# A minibinder against a DUF2442 domain protein

The target was a DUF2442 domain-containing protein from a Bacteroidota bacterium, with this sequence: MNKIINISLQEPFKILCYFNNGEQRILDLKQALNPEQKYTKKVFDQKVFNQAKIGSFGEIFWEGIAEMKDLNGNVIPCEYDICPDFAYLNSKPI

The starting design was an 87-residue minibinder: GVSFFSFLSKEELEIVQKLAEKFGVTLVQAFKVLKRKDRVVNALLDALGIKVDPNSADSWVEAFEELKEKKGDDNPLKYFLPLDEFQ

This is the structural model for those sequences.
Amino acid sequence: MNKIINISLQEPFKILCYFNNGEQRILDLKQALNPEQKYTKKVFDQKVFNQAKIGSFGEIFWEGIAEMKDLNGNVIPCEYDICPDFAYLNSKPI
Amino acid sequence: GVSFFSFLSKEELEIVQKLAEKFGVTLVQAFKVLKRKDRVVNALLDALGIKVDPNSADSWVEAFEELKEKKGDDNPLKYFLPLDEFQ
Repeated sequence: MNKIINISLQEPFKILCYFNNGEQRILDLKQALNPEQKYTKKVFDQKVFNQAKIGSFGEIFWEGIAEMKDLNGNVIPCEYDICPDFAYLNSKPI
Repeated sequence: GVSFFSFLSKEELEIVQKLAEKFGVTLVQAFKVLKRKDRVVNALLDALGIKVDPNSADSWVEAFEELKEKKGDDNPLKYFLPLDEFQ
């Protein structure tokens, strides 16, 4: 089971991920993500990147930088996330 | 060696798998809907009176089939996914 239990942010746009299995891996967002994607590119703002959090499923997420349309037709903010499997598969061990 | 969705319980994985299969979305998209389960349960009840047992994959499928019917929308999961997933 590969949940992220802690992160340490590094420049430029790298995340040292601590997994619940004891592994430590570096996720390089510039290599792992497609910066042409509308919401993804917002993570490459240093102020936004610095607000990374760990969710209850062991994912990395940023609040309020993506959008969704609710059942009433209103556009509302939502989180942008990186699931634990993606983080593990696209990171390198230290 | 990483199994996809190894971080999910058996019940959660079943929900993700059934939603993806039934509604033709990716497993990652179905997971993103599952992680918003509190919003799903509350929004479906409040807006449409649709009840969801959050621990039952069959209940999730039935609820989203009812949402699809009421909205006349080909992909009812889109209301709980970022807009760039479908545009």

## The site

The target offered an exposed aromatic ring at F57, an acidic patch formed by E59, E79 and D81, and a helix bearing P84, D85, Y88 and L89. To one side lay Y39 and a stretch running from A66 to L71. The binder's N-terminal loop lay along the target helix, its helix 2 faced F57 and the acidic patch, and its C-terminal loop ran between target Y39 and E67.

Every structure and binding outcome here was computed, and none was measured. Each candidate was built on the best design so far, the incumbent, and compared with it.

## The terminal loops and the acidic patch

With the incumbent as reference, L81W was predicted to bind far worse. The leucine, in the binder's C-terminal loop, had only grazed target E67 and M68, and tryptophan grazed M68 alone. Binder L83 gained contact with target K69, while binder K35 lost its packing on target F57. The bulky ring may have disturbed the loop, but these small shifts hardly explained so large a fall.

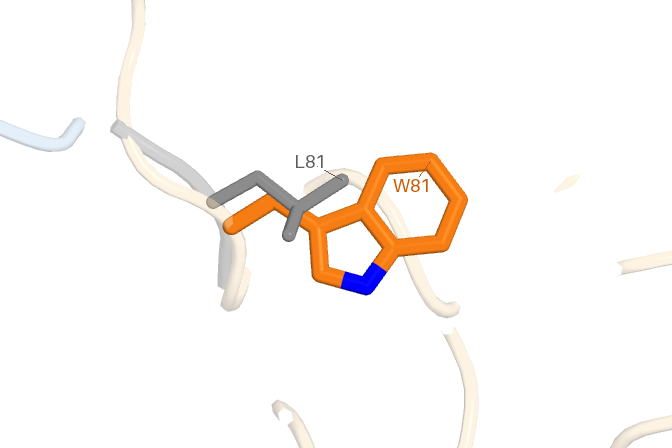
L81W, with no target residue near enough to draw; close-ups show the old side chain in gray, the new in orange and target residues in blue. Each close-up shows one of several predicted models, with close polar atoms joined by dashes; only those that persist from model to model count as bonds in the text.

Placed in the incumbent, K35R seemed favorable to predicted binding. In helix 2, the lysine had packed on target F57, E59 and D81 and formed salt bridges with E59, E79 and D81. Arginine kept the packing and the bridges to E59 and E79, while binder K32 took over the bridge to D81. Its broad guanidinium group probably suited the clustered carboxylates, although binder F4 and S6 lost contacts with target D85 and N2, respectively. K35R was carried forward.

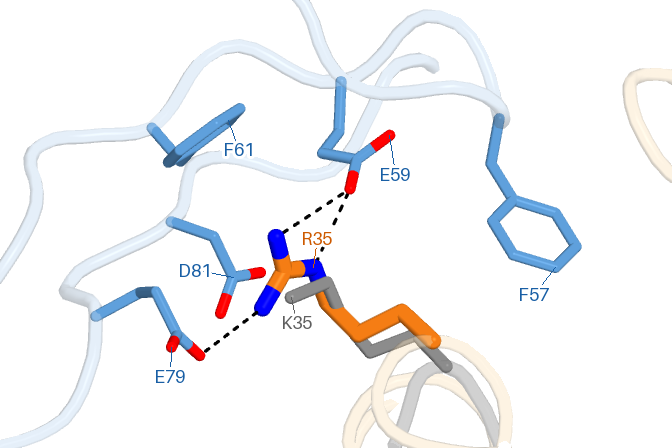
K35R beside target F57, E59, F61, E79 and D81.

The effect of F4M/L48Y on predicted binding was positive. In the N-terminal loop, flexible methionine settled against target D85 and L89, which the phenylalanine had by then only brushed. In helix 2, tyrosine remained as marginal to target L71 as leucine had been, and binder A47 and K71 stopped packing on that residue. Neither substitution was tried alone, so the credit could not be assigned, and both entered the incumbent.

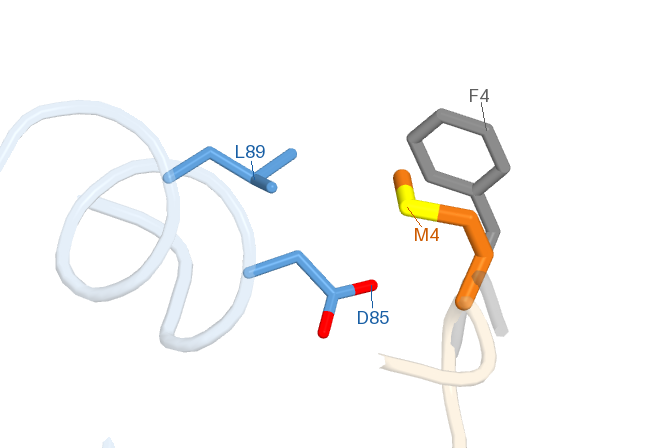
F4M beside target D85 and L89.

## The rim of F57 and the binder's loops

Benchmarked against the incumbent, E12V ranked lower for predicted binding. Glutamate and valine both packed on target F57 from helix 1, but with valine, binder L34 lost its contact with the ring. New packing by binder A47 and F80 on target L71 did not compensate. A short, branched side chain, less suited to a helix, may have loosened the arrangement around F57.

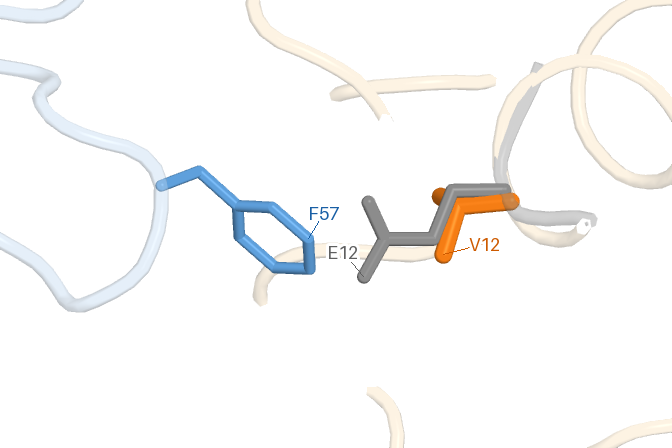
E12V beside target F57.

In summary, V2L was a neutral change for predicted binding. Valine near the binder's N-terminus had rested on target Y88, whereas leucine found no lasting contact. That packing apparently contributed little, and the incumbent stood.

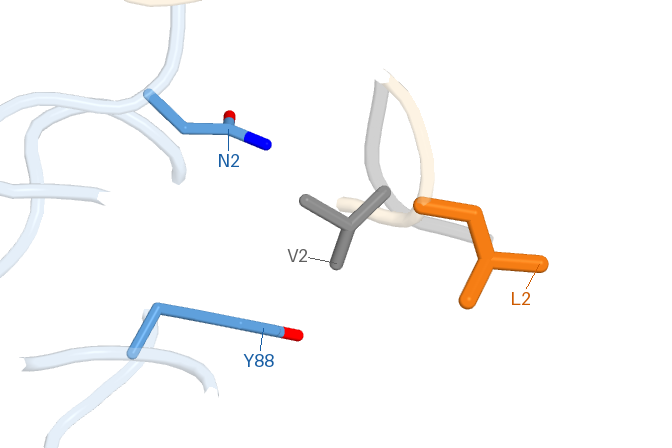
V2L beside target N2 and Y88.

When it came to V52L, predicted binding stayed about where it was. Neither side chain at this loop position engaged the target steadily, and the packing that binder F80 gained on target L71 brought no evident benefit.

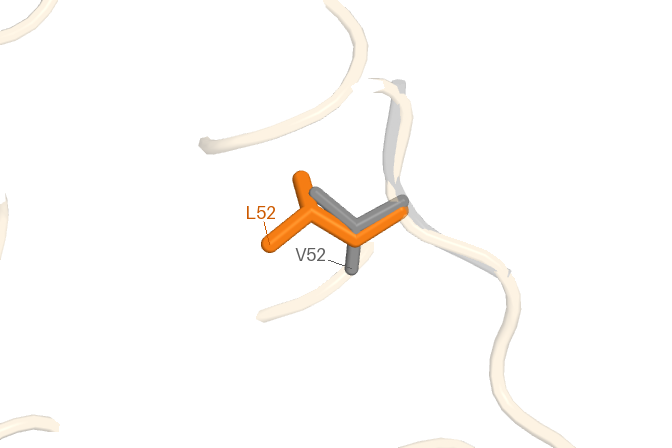
V52L, with no target residue near enough to draw.

Relative to the incumbent, N55K was computed to be roughly equivalent. Asparagine and lysine alike lacked a steady partner on the target, so the positive charge added to this loop presumably had nothing to pair with.

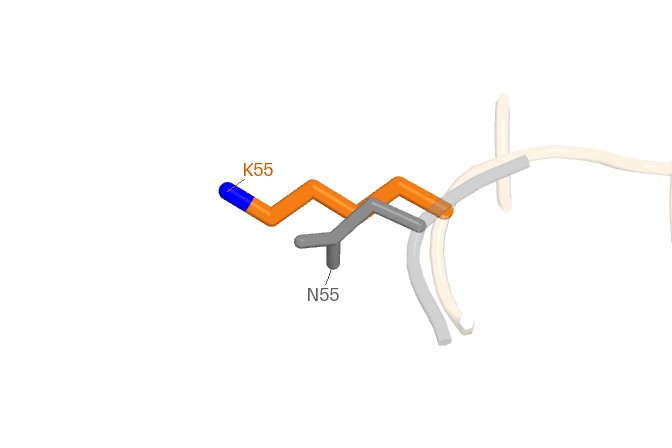
N55K, with no target residue close enough to appear.

## Helix 2 and the flanking loops

The pair A43G/P82V appeared unfavorable to predicted binding. Position 43 in helix 2 barely reached target L71 as either alanine or glycine. In the C-terminal loop, proline had packed on target Y39, A66 and C78, and valine lost C78. Binder V2, F7 and E12 also gave up contacts. Glycine can weaken a helix and removing proline can slacken a loop, so either substitution could have been responsible.

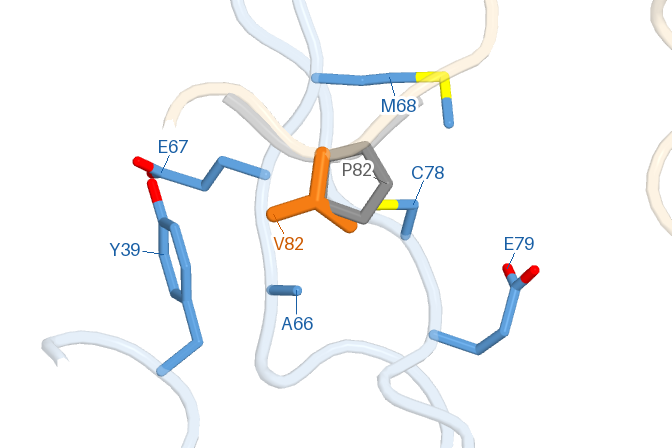
P82V beside target Y39, A66, E67, M68, C78 and E79.

The predicted effect of F7R/P82Y on binding was strongly negative. Binder F7, in the N-terminal loop, had nestled among target K3, F57, C83, P84 and D85, whereas arginine reached only M1. Tyrosine at binder position 82 kept the proline's contacts, added target Y80 and hydrogen-bonded to target D81. Those additions did not rescue the candidate. Loss of the aromatic packing was a plausible cause, though the pair could not be separated.

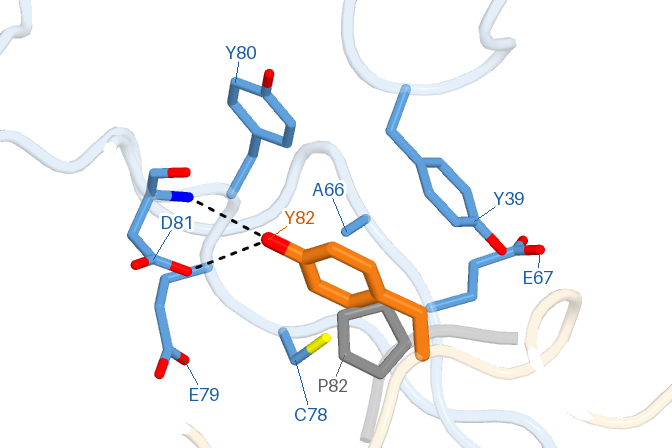
P82Y beside target Y39, A66, E67, C78, E79, Y80 and D81.

Set against the incumbent, S3K ranked about equally for predicted binding. The serine in the N-terminal loop had scarcely touched target N2 and D85, and lysine held no steady contact. Having an acidic residue in the vicinity was not enough to produce a salt bridge.

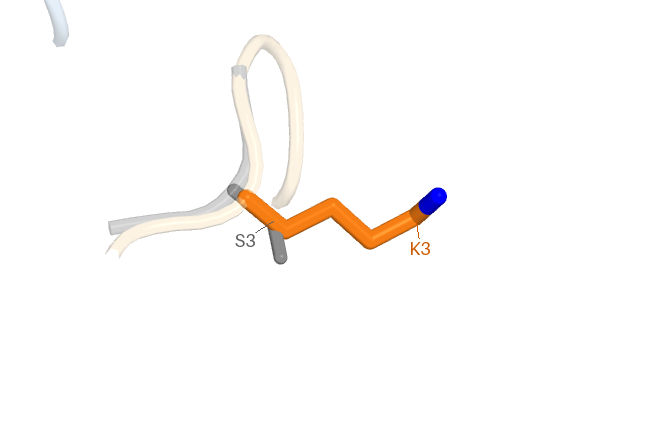
S3K, with no target residue near enough to draw.

V33I amounted to a setback in predicted binding. Neither residue at this helix 2 position kept contact with the target, yet the neighbors shifted. Binder R35 traded packing on target F57 for F61 and E79, binder F31 lost target E59, and binder F7 lost target C83. The extra methyl group may have altered the binder's internal packing and, through it, the binding face.

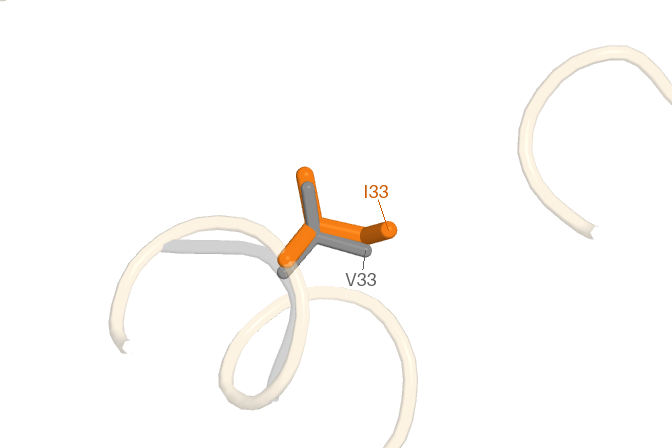
V33I, with no target residue close enough to appear.

As for F7K, predicted binding became far worse. Lysine retained none of the phenylalanine's contacts, and the binder shifted on the target. Binder V2 left target Y88, while binder M4 and F5 lost their hold on target D85. Together with the earlier arginine candidate, this suggested that the ring anchored the N-terminal loop in a largely nonpolar niche, where a flexible, charged chain was a poor substitute.

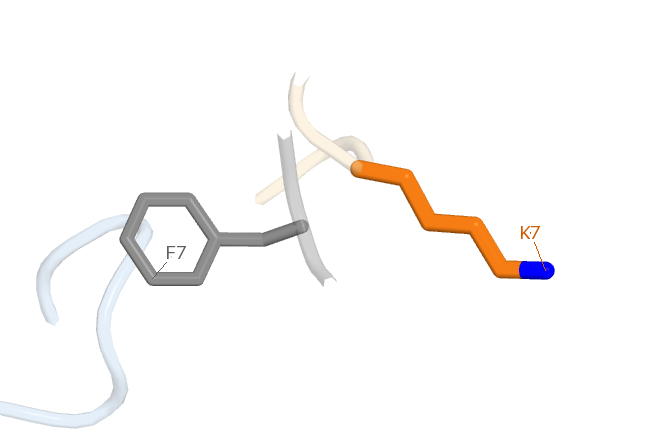
F7K, with the old binder laid onto the new pose and no target residue near enough to draw.

## The target's E79–C83 segment and its surroundings

Compared with the incumbent, R35Q was predicted to bind far worse. Glutamine hydrogen-bonded to target D81 but gave up the arginine's packing and its salt bridges to E59 and E79. Binder M4 and F31 lost contacts too. The predicted order of arginine, then lysine, then glutamine suggested that this patch called for positive charge on a long side chain.

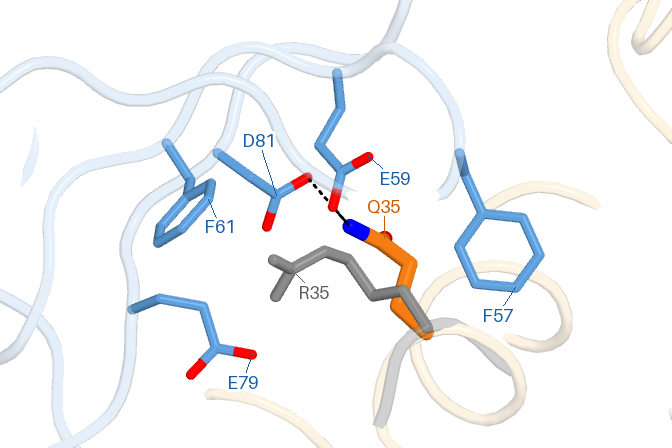
R35Q beside target F57, E59, F61, E79 and D81.

Introduced into the incumbent, L81A seemed inconsequential for predicted binding. Alanine skimmed target E67 and M68 much as leucine had. Elsewhere, binder R35 gained a salt bridge to target D81 while binder R36 lost one to target E79. Given the tryptophan result, the position appeared to tolerate trimming much better than added bulk.

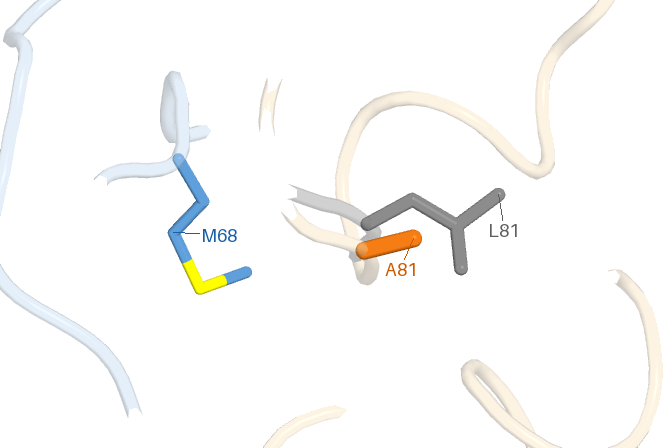
L81A beside target M68.

The effect of V2I on predicted binding was neutral. Isoleucine kept the valine's packing on target Y88 and extended it to N2, D85 and L89. Since neither this gain nor the loss seen with leucine changed the ranking appreciably, the tip of the binder probably bore little load.

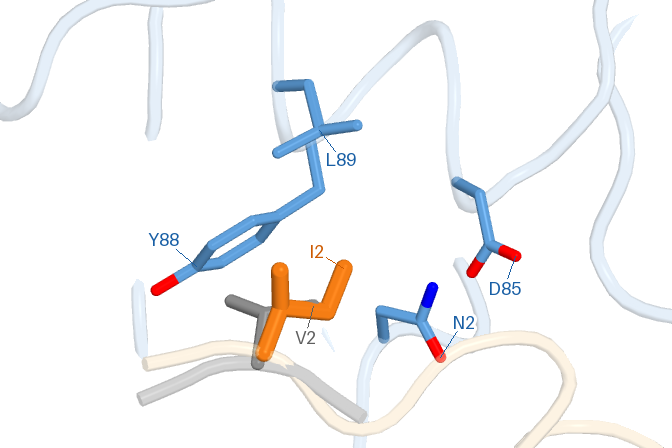
V2I beside target N2, D85, Y88 and L89.

Benchmarked against the incumbent, F31M ranked far lower for predicted binding. The phenylalanine in helix 2 had packed on target F57, E59 and C83, but methionine made no lasting contact. Binder V2, M4 and E12 lost packing as well. Hydrophobicity alone was apparently insufficient, and a rigid, flat ring seemed to fit this surface much better.

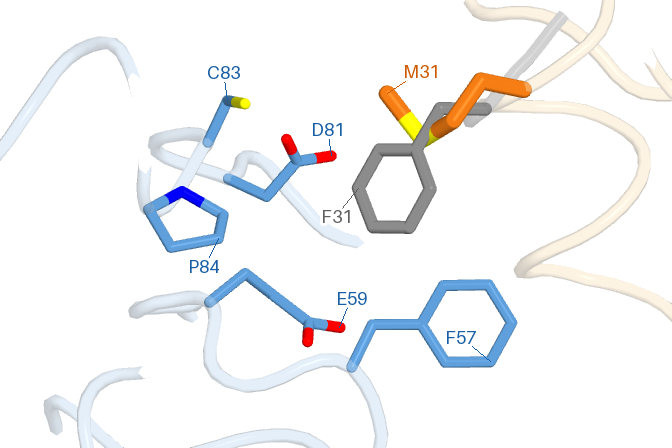
F31M beside target F57, E59, D81, C83 and P84.

In sum, K32R was a predicted improvement. From helix 2, the lysine had made a salt bridge with target D81 and a hydrogen bond to its backbone. Arginine preserved both and also packed against that residue. In the C-terminal loop, binder L83 gained target V75, and binder F86 gained target Y39 and Y80. The larger head group may have seated this side of the binder more closely, and K32R joined the incumbent.

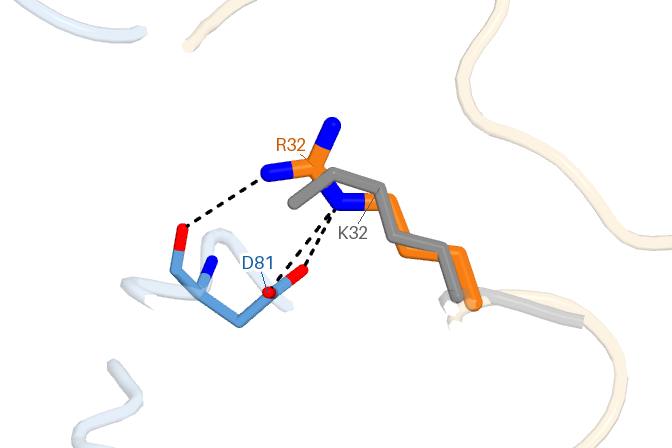
K32R beside target D81.

When it came to F5K/Q87W, predicted binding got far worse. The backbone of binder F5 had hydrogen-bonded to target D85, and C-terminal Q87 had packed on target L33 and F86 and hydrogen-bonded to target Y80. Neither replacement held a steady contact, and binder V2 and M4 lost packing on the target helix. Both ends of the binder had loosened, so neither substitution could be blamed alone.

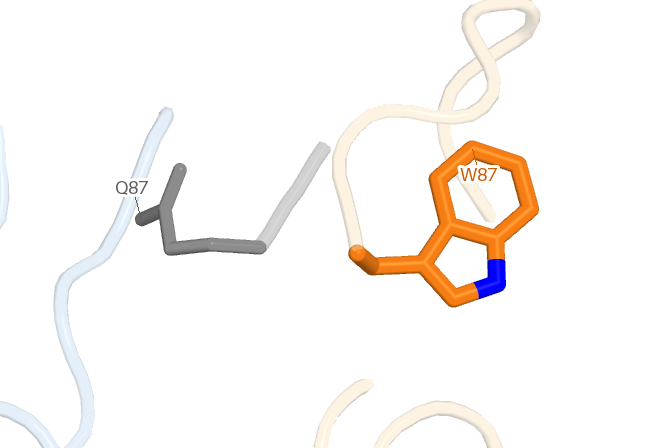
Q87W, with the old binder laid onto the new pose and no target residue near enough to draw.

## The assembled interface

The best design overall carried F4M/K32R/K35R/L48Y. It ranked far above the start for predicted binding, and its interface was modelled with confidence.

Its sequence was: GVSMFSFLSKEELEIVQKLAEKFGVTLVQAFRVLRRKDRVVNALLDAYGIKVDPNSADSWVEAFEELKEKKGDDNPLKYFLPLDEFQ

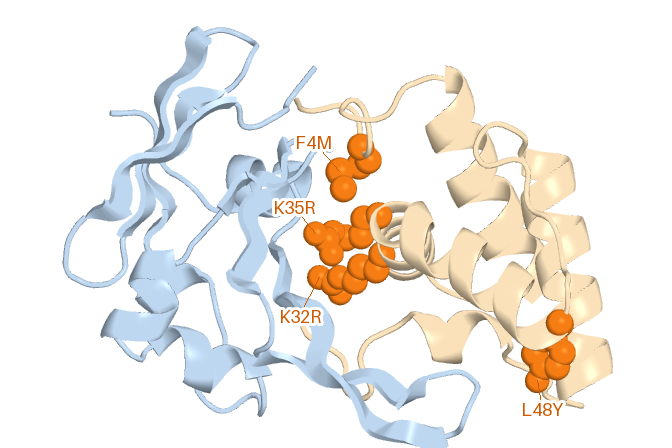
The whole final complex, with the target in pale blue, the binder in pale orange and the side chains that differ from the start as orange spheres.

The predictions favored an aromatic center bordered by positive charge. Phenylalanines at binder positions 7 and 31 covered the surface around target F57, while arginines at 32 and 35, alongside R36, engaged target E59, E79 and D81. Binder E12 was preferred to valine at the rim of F57. The best design also had M4 and Y48, F5 with its backbone bond to target D85, and P82 and Q87 in the C-terminal loop, though these were only ever varied in pairs.

Binder positions 2, 3, 52 and 55 were indifferent to the substitutions tried. The predictions argued against a positive charge at 7, a flexible chain in place of the ring at 31, a neutral amide at 35, and added bulk at 33 or 81, even though those last positions had little or no contact with the target.